The target was an SCP domain-containing protein from Actinomycetes, possibly a single domain of a longer chain. Its site combined strands with neighboring helices and loops, and was approached by an 87-residue minibinder. All structures and outcomes described here were computed, so each verdict reflects a prediction and not a measured affinity.

Target sequence: MLSLVNTERAGAGCPAVRTEGRLTTAAQRHSQDQADHRNMSHTGSDGSTVGDRLDRAGYSWSTYGENVAVNRPSAEAVMAAWMNSPGHRANVLNCAFTELGVGMVTRGDQTYWTQKFAAPR

Starting binder: MSKLLKLVKEIAEKLAKENGEKIEVKFKKIGDDYLVTIVFENGDKIEFKLSDLSPDPSNPPDEKFLEEEAPIFIRSKFSMYFYRRKQ

Co-folded model of the target and the binder:
């Protein structure tokens, strides 16, 4: 996922992002939450927002973005889908983000993806 | 004004205030879509189509999903704008 993201960002003239452990933890937990409830959403099952879940993970953000998807079986497939959606593409190509975390959970024949971008405070 | 347009305006105004900015939010109907323009005091603009919130424009999601997308999308637009302004 990281190399796919940085290939797109390089093509847009953005700096590369780097993986960040707290973002990865938050993304994996959110993918698990989506899978547990069979619900693709930016809102957690407990009503939490994207920002709430970053705060909960101990990440001090200045800004953030998030892409979610379901039923894409590979990193390549989900990236292609996100790059074809104007809002999702805008998150990938947002040069203000410096860090990335990715979560993926498969439940049965469904795969729940969470891609978190952020910049620290 | 639709519920989504009102939400977009409220989010933009909140984010502008958080960043010490004054803005005006304009909407222009283009067919079944809207062009949203956020105008800063210095004349700079953020522009996007309301349909850009939709992950698949040919199969638009329900209104609740768009209401969840809007704050994330608009925050991303503001952060990219401030990044570009600093360059």
């Amino acid at each position: 996922m990281l190399s796919l993201v940085n290939t797109e960002r390089a093509g847009a003239g953005c700096p590369a992002v780097r993986t960040e452990g707290r973002l990865t933890t938050a993304a994996q937990r959110h993918s698990q939450d989506q899978a547990d409830h069979r619900n693709m959403s930016h809102t957690g099952s407990d009503g939490s927002t994207v920002g709430d879940r970053l705060d909960r993970a101990g990440y001090s953000w200045s800004t953030y973005g998030e892409n979610v998807a379901v039923n894409r079986p590979s990193a390549e497939a989900v990236m292609a889908a996100w790059m074809n959606s104007p809002g999702h593409r805008a998150n990938v190509l947002n040069c203000a983000f410096t860090e990335l975390g990715v979560g993926m959970v498969t439940r049965g024949d469904q795969t729940y993806w969470t891609q978190k971008f952020a910049a620290p405070r | 004004m639709s519920k989504l347009l009102k939400l977009v305006k409220e989010i933009a105004e909140k984010l502008a205030k958080e960043n010490g900015e004054k803005i005006e939010v304009k909407f222009k109907k283009i067919g079944d879509d809207y062009l949203v323009t956020i105008v800063f005091e210095n004349g700079d603009k953020i522009e996007f189509k309301l349909s850009d919130l939709s992950p698949d424009p040919s199969n638009p999601p329900d209104e609740k999903f768009l209401e969840e997308e809007a704050p994330i999308f608009i925050r991303s637009k503001f952060s990219m704008y401030f990044y570009r302004r600093k360059q």

The starting binder used mainly its second helix. At one end, its Phe65, Glu68 and Glu69 met the target loop from Met40 to Thr43. In the middle, its Ile72 and Arg75 lay against the target strand carrying Tyr64 and Gly65, while its Phe73 covered target Gly87. Farther along, binder Ser76, Ser79, Met80 and Tyr83 engaged the target loop from Asn94 to Ala96. Each mutant was made from the running best, initially this design.

## Mutant 1

With D52Y, E68F, R75S and M80Q, the binder was expected to come out far behind the running best. No reliable pose emerged, leaving only the old contacts to interpret. Phenylalanine could not reproduce the hydrogen bonds from binder Glu68 to target Ser41 and Thr43, and serine was probably too short to replace binder Arg75 against target Trp61 and Tyr64.

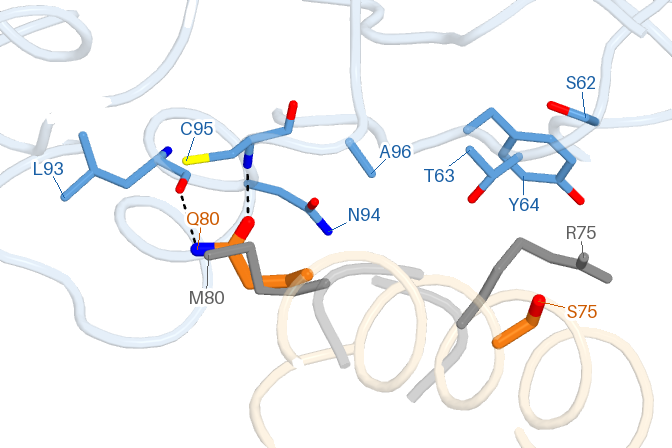
M80Q and R75S, with old side chains in gray, new ones in orange, and target residues including Tyr64, Asn94 and Cys95 in blue. Dashes in these pictures mark polar contacts in a single prediction; the description keeps to bonds found in a majority of the models.

## Mutant 2

Carrying P55Y, F73W, R75P and Y83G, the binder was severely impaired in predicted binding. Its placement was uncertain. Proline lacks the amide hydrogen that a helix needs and may have distorted the main binding element, while glycine removed the ring that had rested on target Cys95 and Ala96.

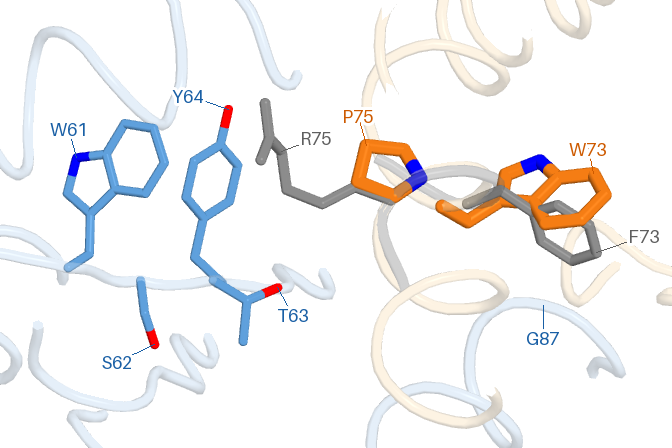
F73W and R75P, laid onto the earlier pose near target Trp61, Tyr64 and Gly87.

## Mutant 3

For modeled binding, the combination of D52Y, K77Y and M80L was detrimental. Binder Tyr52 kept the backbone hydrogen bond with target Gly87, and binder Tyr77 settled against target Ala90, which the lysine had only grazed. However, binder Leu80 touched only target Asn94, whereas methionine had also reached Cys95. The branched side chain may have fitted this loop less well, although its effect was not isolated.

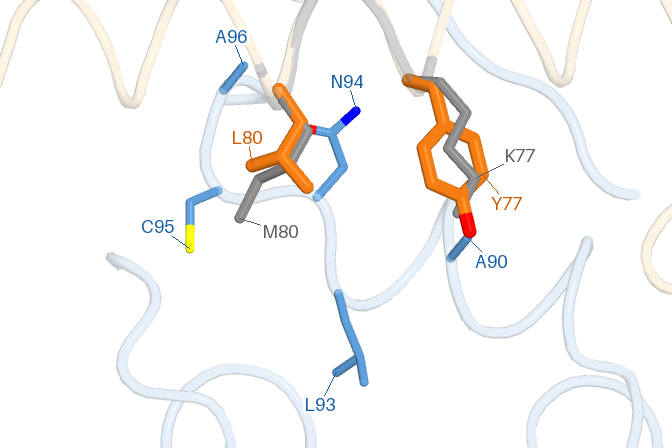
M80L and K77Y beside target Ala90, Asn94 and Cys95.

## Mutant 4

Modeling suggested that, upon D52W, P55Q, E68Q and K77W, the binder lost much of its affinity. Its Gln55 found target His42 and His88, and its Trp77 covered Ala90. Yet binder position 52 lost its backbone hydrogen bond with target Gly87, position 68 lost its bond to Thr43, and packing on target Gly65 and Cys95 lapsed. The new contacts apparently did not repay the loss of established ones.

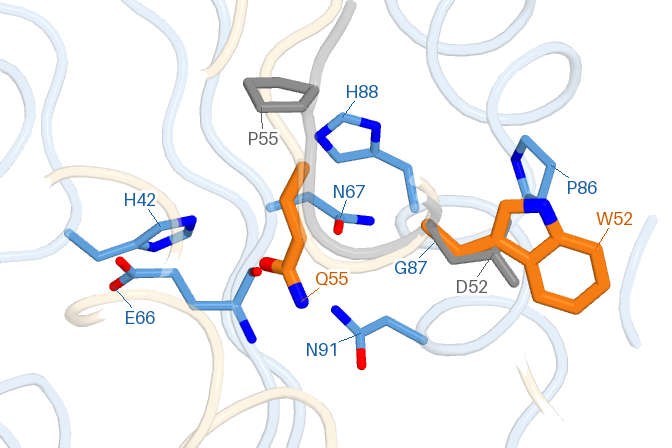
P55Q and D52W near target His42, Pro86 and His88, with the old binder laid onto the new pose.

## Mutant 5

Computationally, the binder carrying E69Q, M80Q and Y83V bound very unfavorably compared with the running best. It adopted no dependable pose. Binder Glu69 had hydrogen-bonded to target His42, and binder Tyr83 had covered target Cys95 and Ala96, so removing the charge of one and the ring of the other may have loosened both ends of the helix.

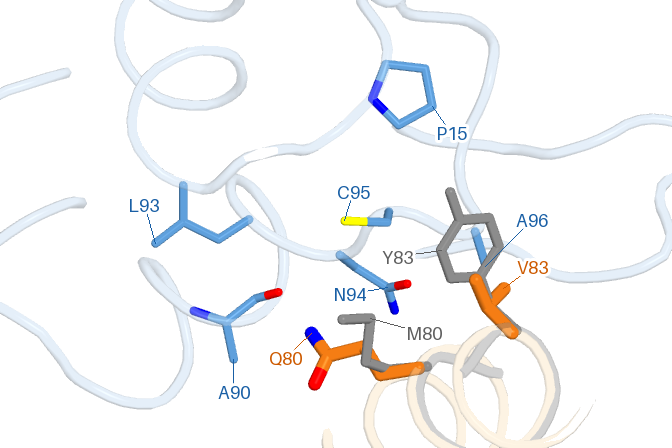
M80Q and Y83V, laid onto the earlier pose near target Pro15, Cys95 and Ala96.

## Mutant 6

The predicted consequence of D52S, P55I, F65I and Y83V was that binding worsened sharply. The complex could not be modeled with confidence. Two aromatic residues, previously against target Met40 and the Cys95 loop, became smaller, beta-branched ones, which plausibly cost both contact surface and helical stability.

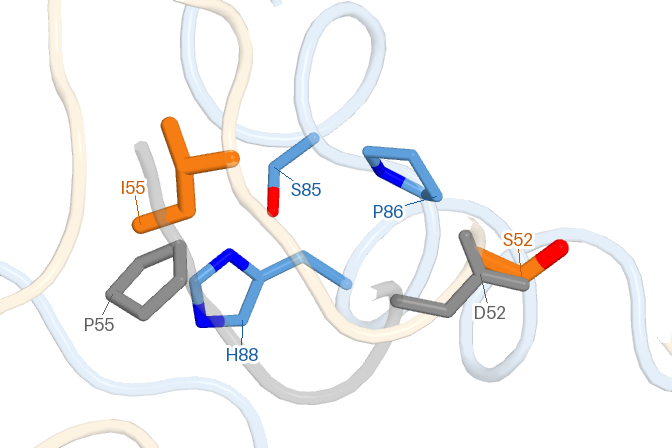
P55I and D52S beside target Ser85, Pro86 and His88.

## Mutant 7

The binder with D52Q, E68N and K77F was expected to fall well behind the running best. Its shorter Asn68 bonded to target Thr43 but no longer to Ser41. Binder Ser79 switched its hydrogen bond from target Asn94 to Thr63, and binder Pro55 lost its backbone bond to target Ser85. Added packing, including binder Phe77 on target Ala90, seemed insufficient to offset these polar losses.

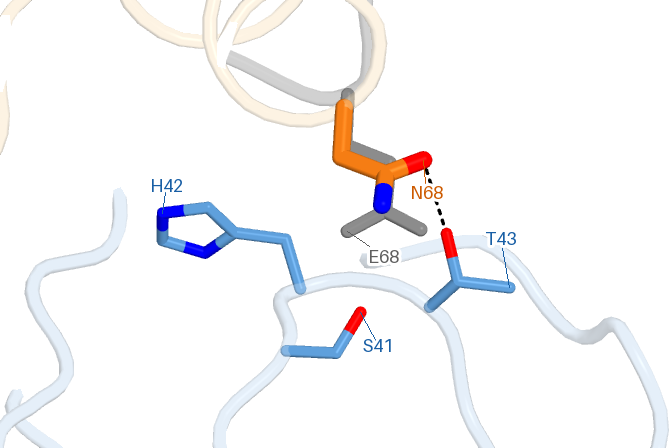
E68N beside target Ser41, His42 and Thr43.

## Mutant 8

Carrying F65Y, E69S, I72M and K77R, the binder was impaired in modeled binding. Its Tyr65 hydrogen-bonded to target His42 instead of packing on Met40, and its Met72 reached target Tyr64 and Glu66 but left Val50. Binder Arg77 found no lasting partner. Binder Ser69 scarcely reached target His42, suggesting that the tyrosine's new bond was a poor substitute for the glutamate's.

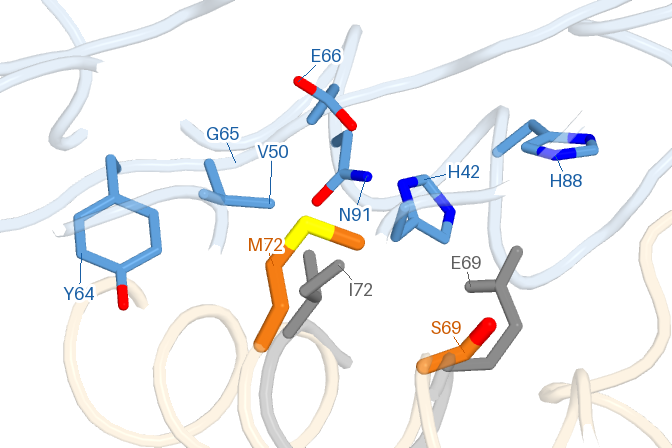
I72M and E69S among target His42, Val50, Tyr64 and Glu66.

## Mutant 9

Together, E68Y, K77P, S79L and Y83Q were strongly detrimental to predicted binding. No trustworthy pose was obtained. Proline again threatened the helix, and leucine lacked the hydroxyl through which binder Ser79 had bonded to target Asn94. Either could have contributed, as could the other two mutations.

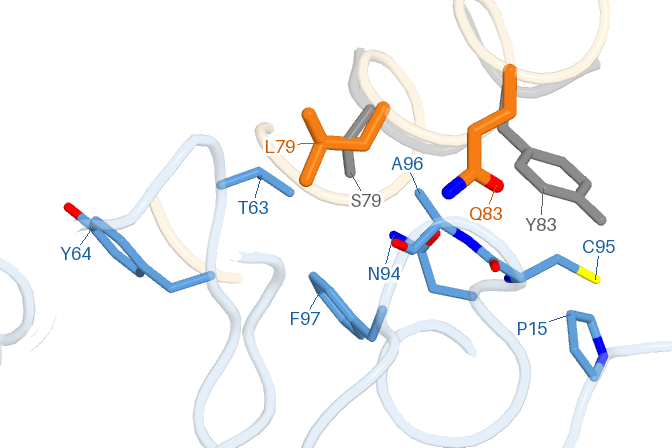
Y83Q and S79L, laid onto the earlier pose near target Thr63, Asn94 and Ala96.

## Mutant 10

Modeling suggested a large loss of affinity upon E69Q, S79L and Y83I. The new contacts could not be assigned. Binder Ser79 had sat between target Thr63 and Asn94, where a bulky nonpolar group probably fitted poorly, but the charge at binder position 69 and the ring at 83 disappeared at the same time.

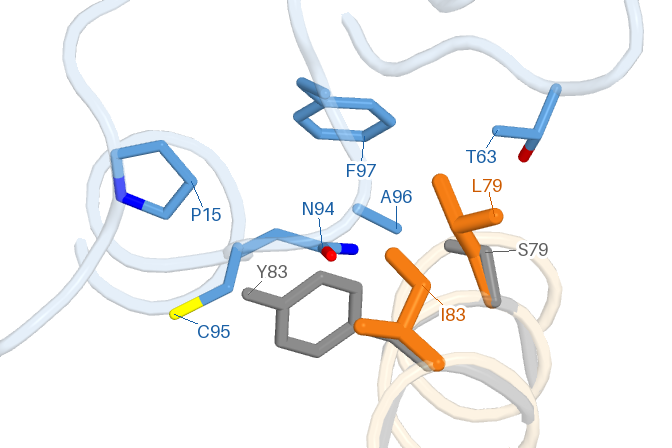
S79L and Y83I, laid onto the earlier pose near target Thr63, Asn94 and Cys95.

## Mutant 11

Computationally, the binder carrying D52N, E69K and R75W bound far less favorably than the running best. Its position on the target was unresolved. Lysine reversed the charge facing target His42 and could not accept a hydrogen bond, while rigid tryptophan may have been unable to follow the arginine's path along target Trp61 and Tyr64.

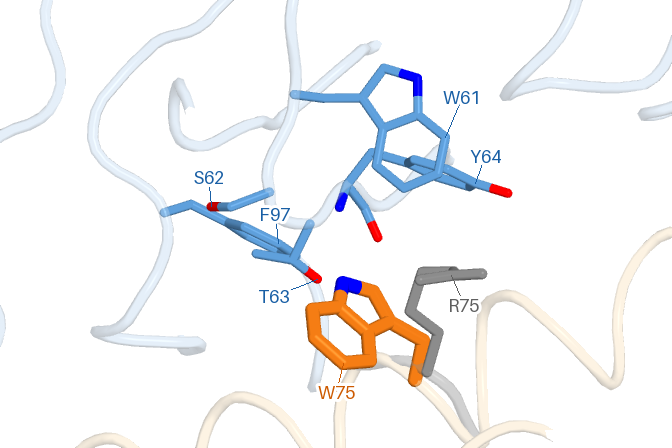
R75W, laid onto the earlier pose near target Trp61, Tyr64 and Phe97.

## Mutant 12

The predicted consequence of L66I, M80N and Y83W was that binding improved, and this mutant became the running best. Binder Asn80 stayed against target Asn94, adding a backbone hydrogen bond to it and a bond to the backbone of Cys95. Binder Trp83 kept the tyrosine's contacts and extended to target Pro15. An amide suits exposed loop backbone and an indole stacks well on proline, so both plausibly helped, although neither was tested alone.

Binder Ile66, like the leucine before it, made no steady target contact. Elsewhere, binder Phe65, Phe73 and Ser79 gained interactions with target Ser41, Ala90 and Thr63, respectively. All three mutations were carried forward.

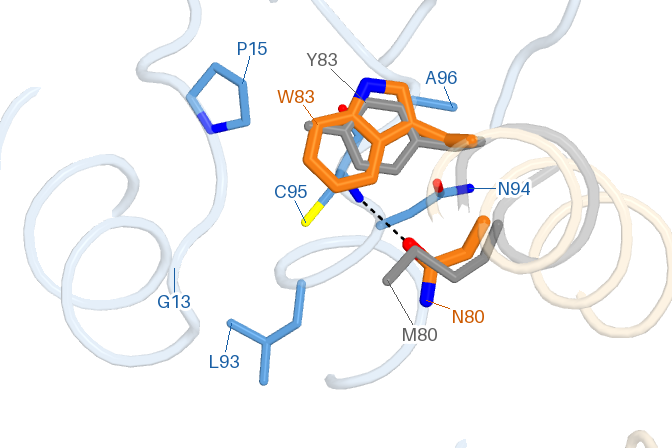
M80N and Y83W beside target Pro15, Asn94, Cys95 and Ala96.

## Mutant 13

With P55L, E68K and R84S, the binder was expected to trail the new running best by a wide margin. It could not be placed reliably. Binder Glu68 had bonded to target Ser41, Thr43 and the backbone of His42, a network that lysine was unlikely to sustain. Replacing binder Pro55, which had rested on target His88, may have added to the cost.

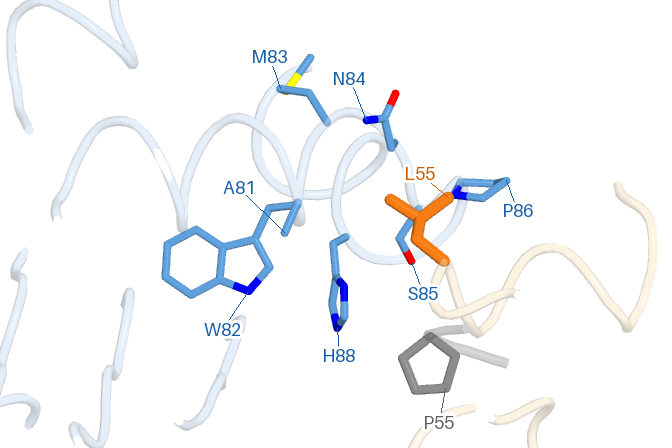
P55L, laid onto the earlier pose near target Ser85, Pro86 and His88.

## Mutant 14

Carrying F65Y, E69A and I72M, the binder was impaired in computed binding. Its Met72 spread farther along the target strand, but its Tyr65 retained only target His42, giving up Met40, Ser41 and Val68. Binder Ala69 hardly touched that histidine, and binder Glu68 also lost hold of it. As in mutant 8, broader methionine packing apparently could not compensate for weaker engagement of this loop.

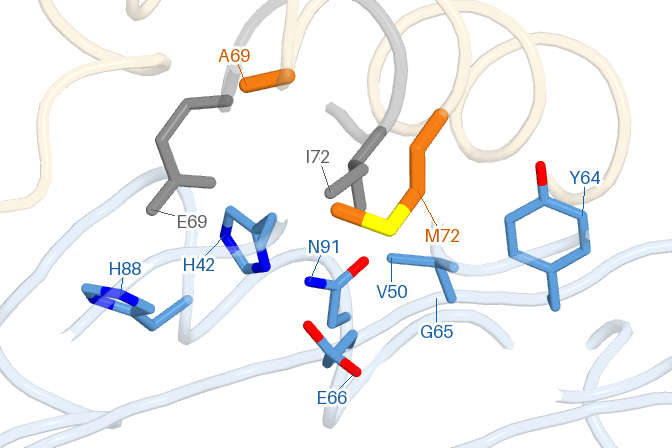
I72M and E69A among target His42, Val50, Tyr64 and His88.

## Mutant 15

For predicted binding, the set D52L, E68S, S76H and N80Q was highly detrimental. No convincing pose resulted. Binder Ser76 had hydrogen-bonded to target Asn91 and Asn94, where histidine was probably too large. Lengthening binder residue 80 and shortening residue 68 may also have misplaced their polar groups.

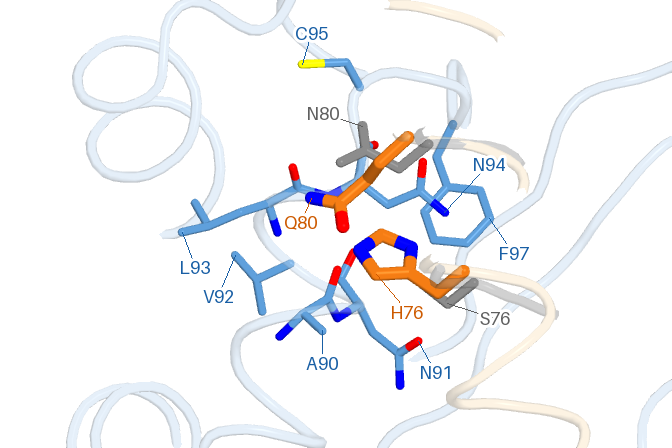
S76H and N80Q, laid onto the earlier pose near target Asn91, Asn94 and Cys95.

## Mutant 16

Modeling suggested that the binder lost affinity upon S54L, F65P and F73Y. Its Tyr73 preserved the packing on target Gly87 and Ala90, but neither its Leu54 nor its Pro65 held a steady contact. New interactions arose elsewhere with target Arg72, Val70 and His42. Losing the broadly packed ring of binder Phe65 was the likeliest cause of the decline.

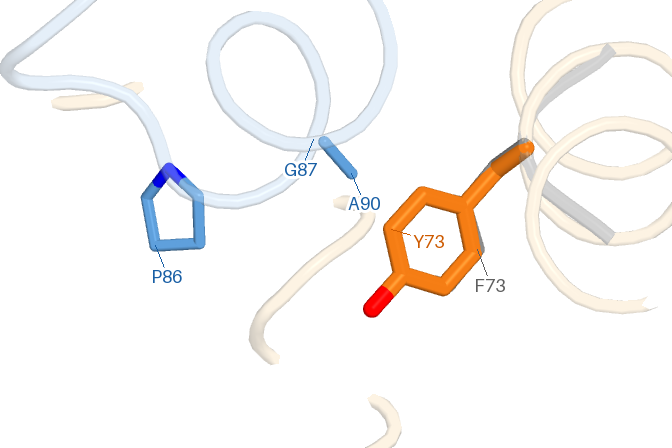
F73Y beside target Pro86, Gly87 and Ala90.

## Mutant 17

Computationally, the binder carrying P55V, E69K, F73V and R84M bound much less favorably than the running best. Its Lys69 bonded to target His88 but lost His42, and its Val55 and Met84 had no stable partners. Binder Val73 only brushed target Gly87 and no longer reached Ala90. Such small target residues leave a shallow surface that probably required a large side chain to cover it.

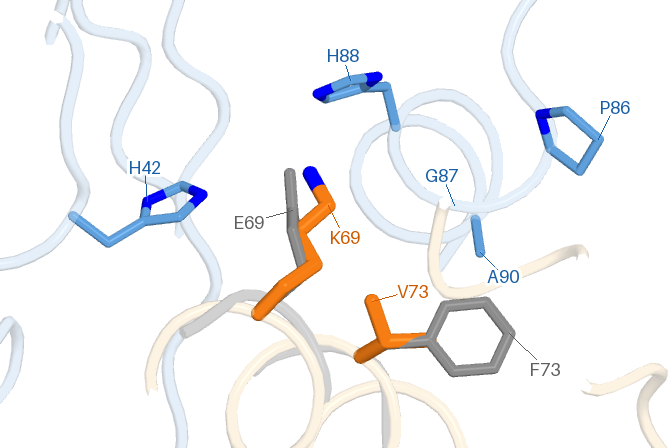
E69K and F73V near target His42, Gly87, His88 and Ala90.

## Mutant 18

The modeled consequence of N59E, P61T, P71E and I72L was that binding improved, and all four mutations passed into the running best. Binder Glu59 lay against target Met40 and hydrogen-bonded to His88, whereas the asparagine had lacked a steady contact. Nearby, binder Asp56 gained a salt bridge with target Arg72, and binder Pro60 met target Met40. Binder Leu72 kept target His42 and Val50 while exchanging Gly65 for Tyr64.

Recruiting the binder loop plausibly outweighed the hydrogen bonds lost to target Ser41, Thr63 and the His42 backbone. Binder Thr61 and Glu71 made no lasting target contact, though indirect effects could not be excluded.

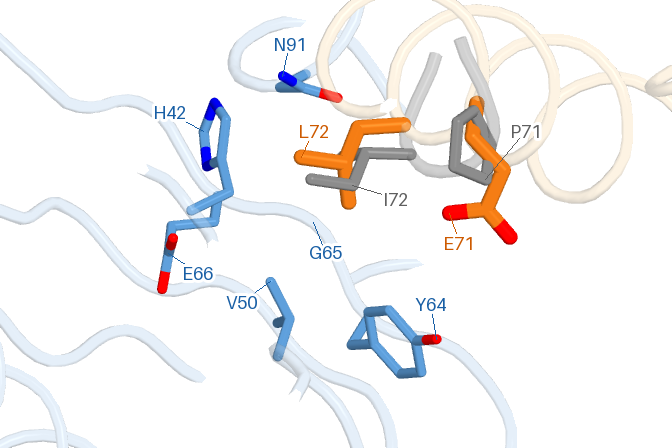
I72L and P71E with target His42, Val50, Tyr64 and Gly65.

## Mutant 19

With E69R, K77E and S79N, the binder was expected to come out far behind the running best. Its Arg69 touched target His88 but bonded to neither histidine, and its Asn79 bonded to target Thr63 instead of Asn94. Binder Glu77 remained marginal, and the salt bridge to target Arg72 disappeared. Like the earlier lysine mutations, this suggested that a positive charge was ill suited to binder position 69.

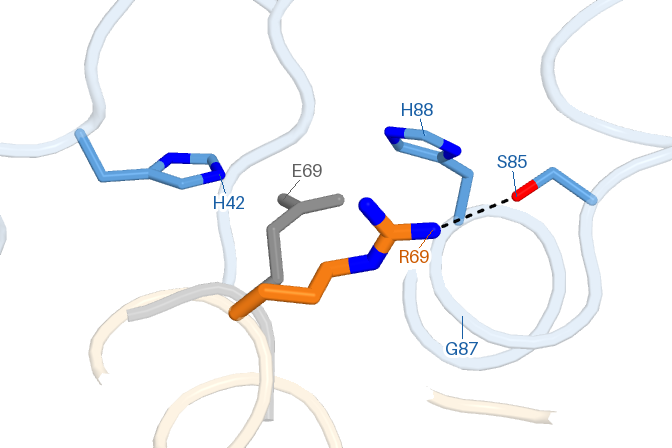
E69R beside target His42, Ser85, Gly87 and His88.

## The resulting design

Mutant 18 was the overall best, predicted to bind far better than the starting design. It carried N59E, P61T, L66I, P71E, I72L, M80N and Y83W.

Final binder: MSKLLKLVKEIAEKLAKENGEKIEVKFKKIGDDYLVTIVFENGDKIEFKLSDLSPDPSEPTDEKFIEEEAELFIRSKFSNYFWRRKQ

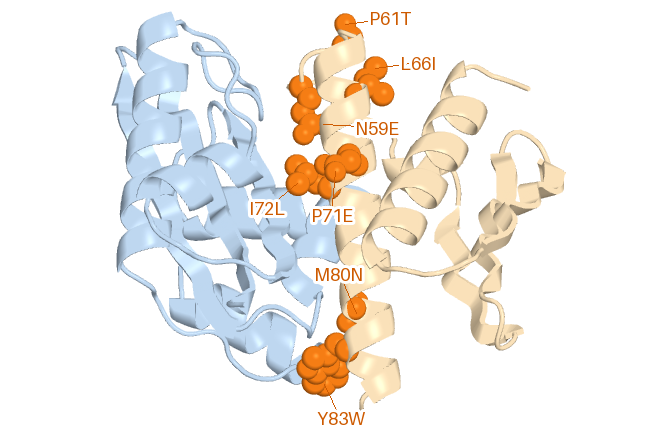
The whole final complex, with the target in pale blue, the binder in pale orange and side chains differing from the start as orange spheres.

Because mutations always came in groups, the preferences of single positions remained inferences. Around target His42, Thr43 and His88, the predictions favored acidic hydrogen-bond acceptors, supplied by binder Glu59, Glu68 and Glu69, with binder Asp56 pairing with target Arg72. Around target Asn94, they favored compact polar residues, namely binder Ser76, Ser79 and Asn80.

For packing, the favored design placed its Phe65 on the target's Met40 loop, its Phe73 over target Gly87 and Ala90, and its Trp83 against target Pro15, Cys95 and Ala96. Binder Leu72 supplied an aliphatic group beside target Val50, binder Arg75 a long, flexible one along target Tyr64, and binder Asp52 a backbone bond to target Gly87.

The predictions disfavored mutants that removed or reversed the charges at binder positions 68 and 69, enlarged the serines at 76 and 79, shrank the aromatic residues or introduced proline into the binding helix. They favored keeping this polar and aromatic core while extending contacts at its edges.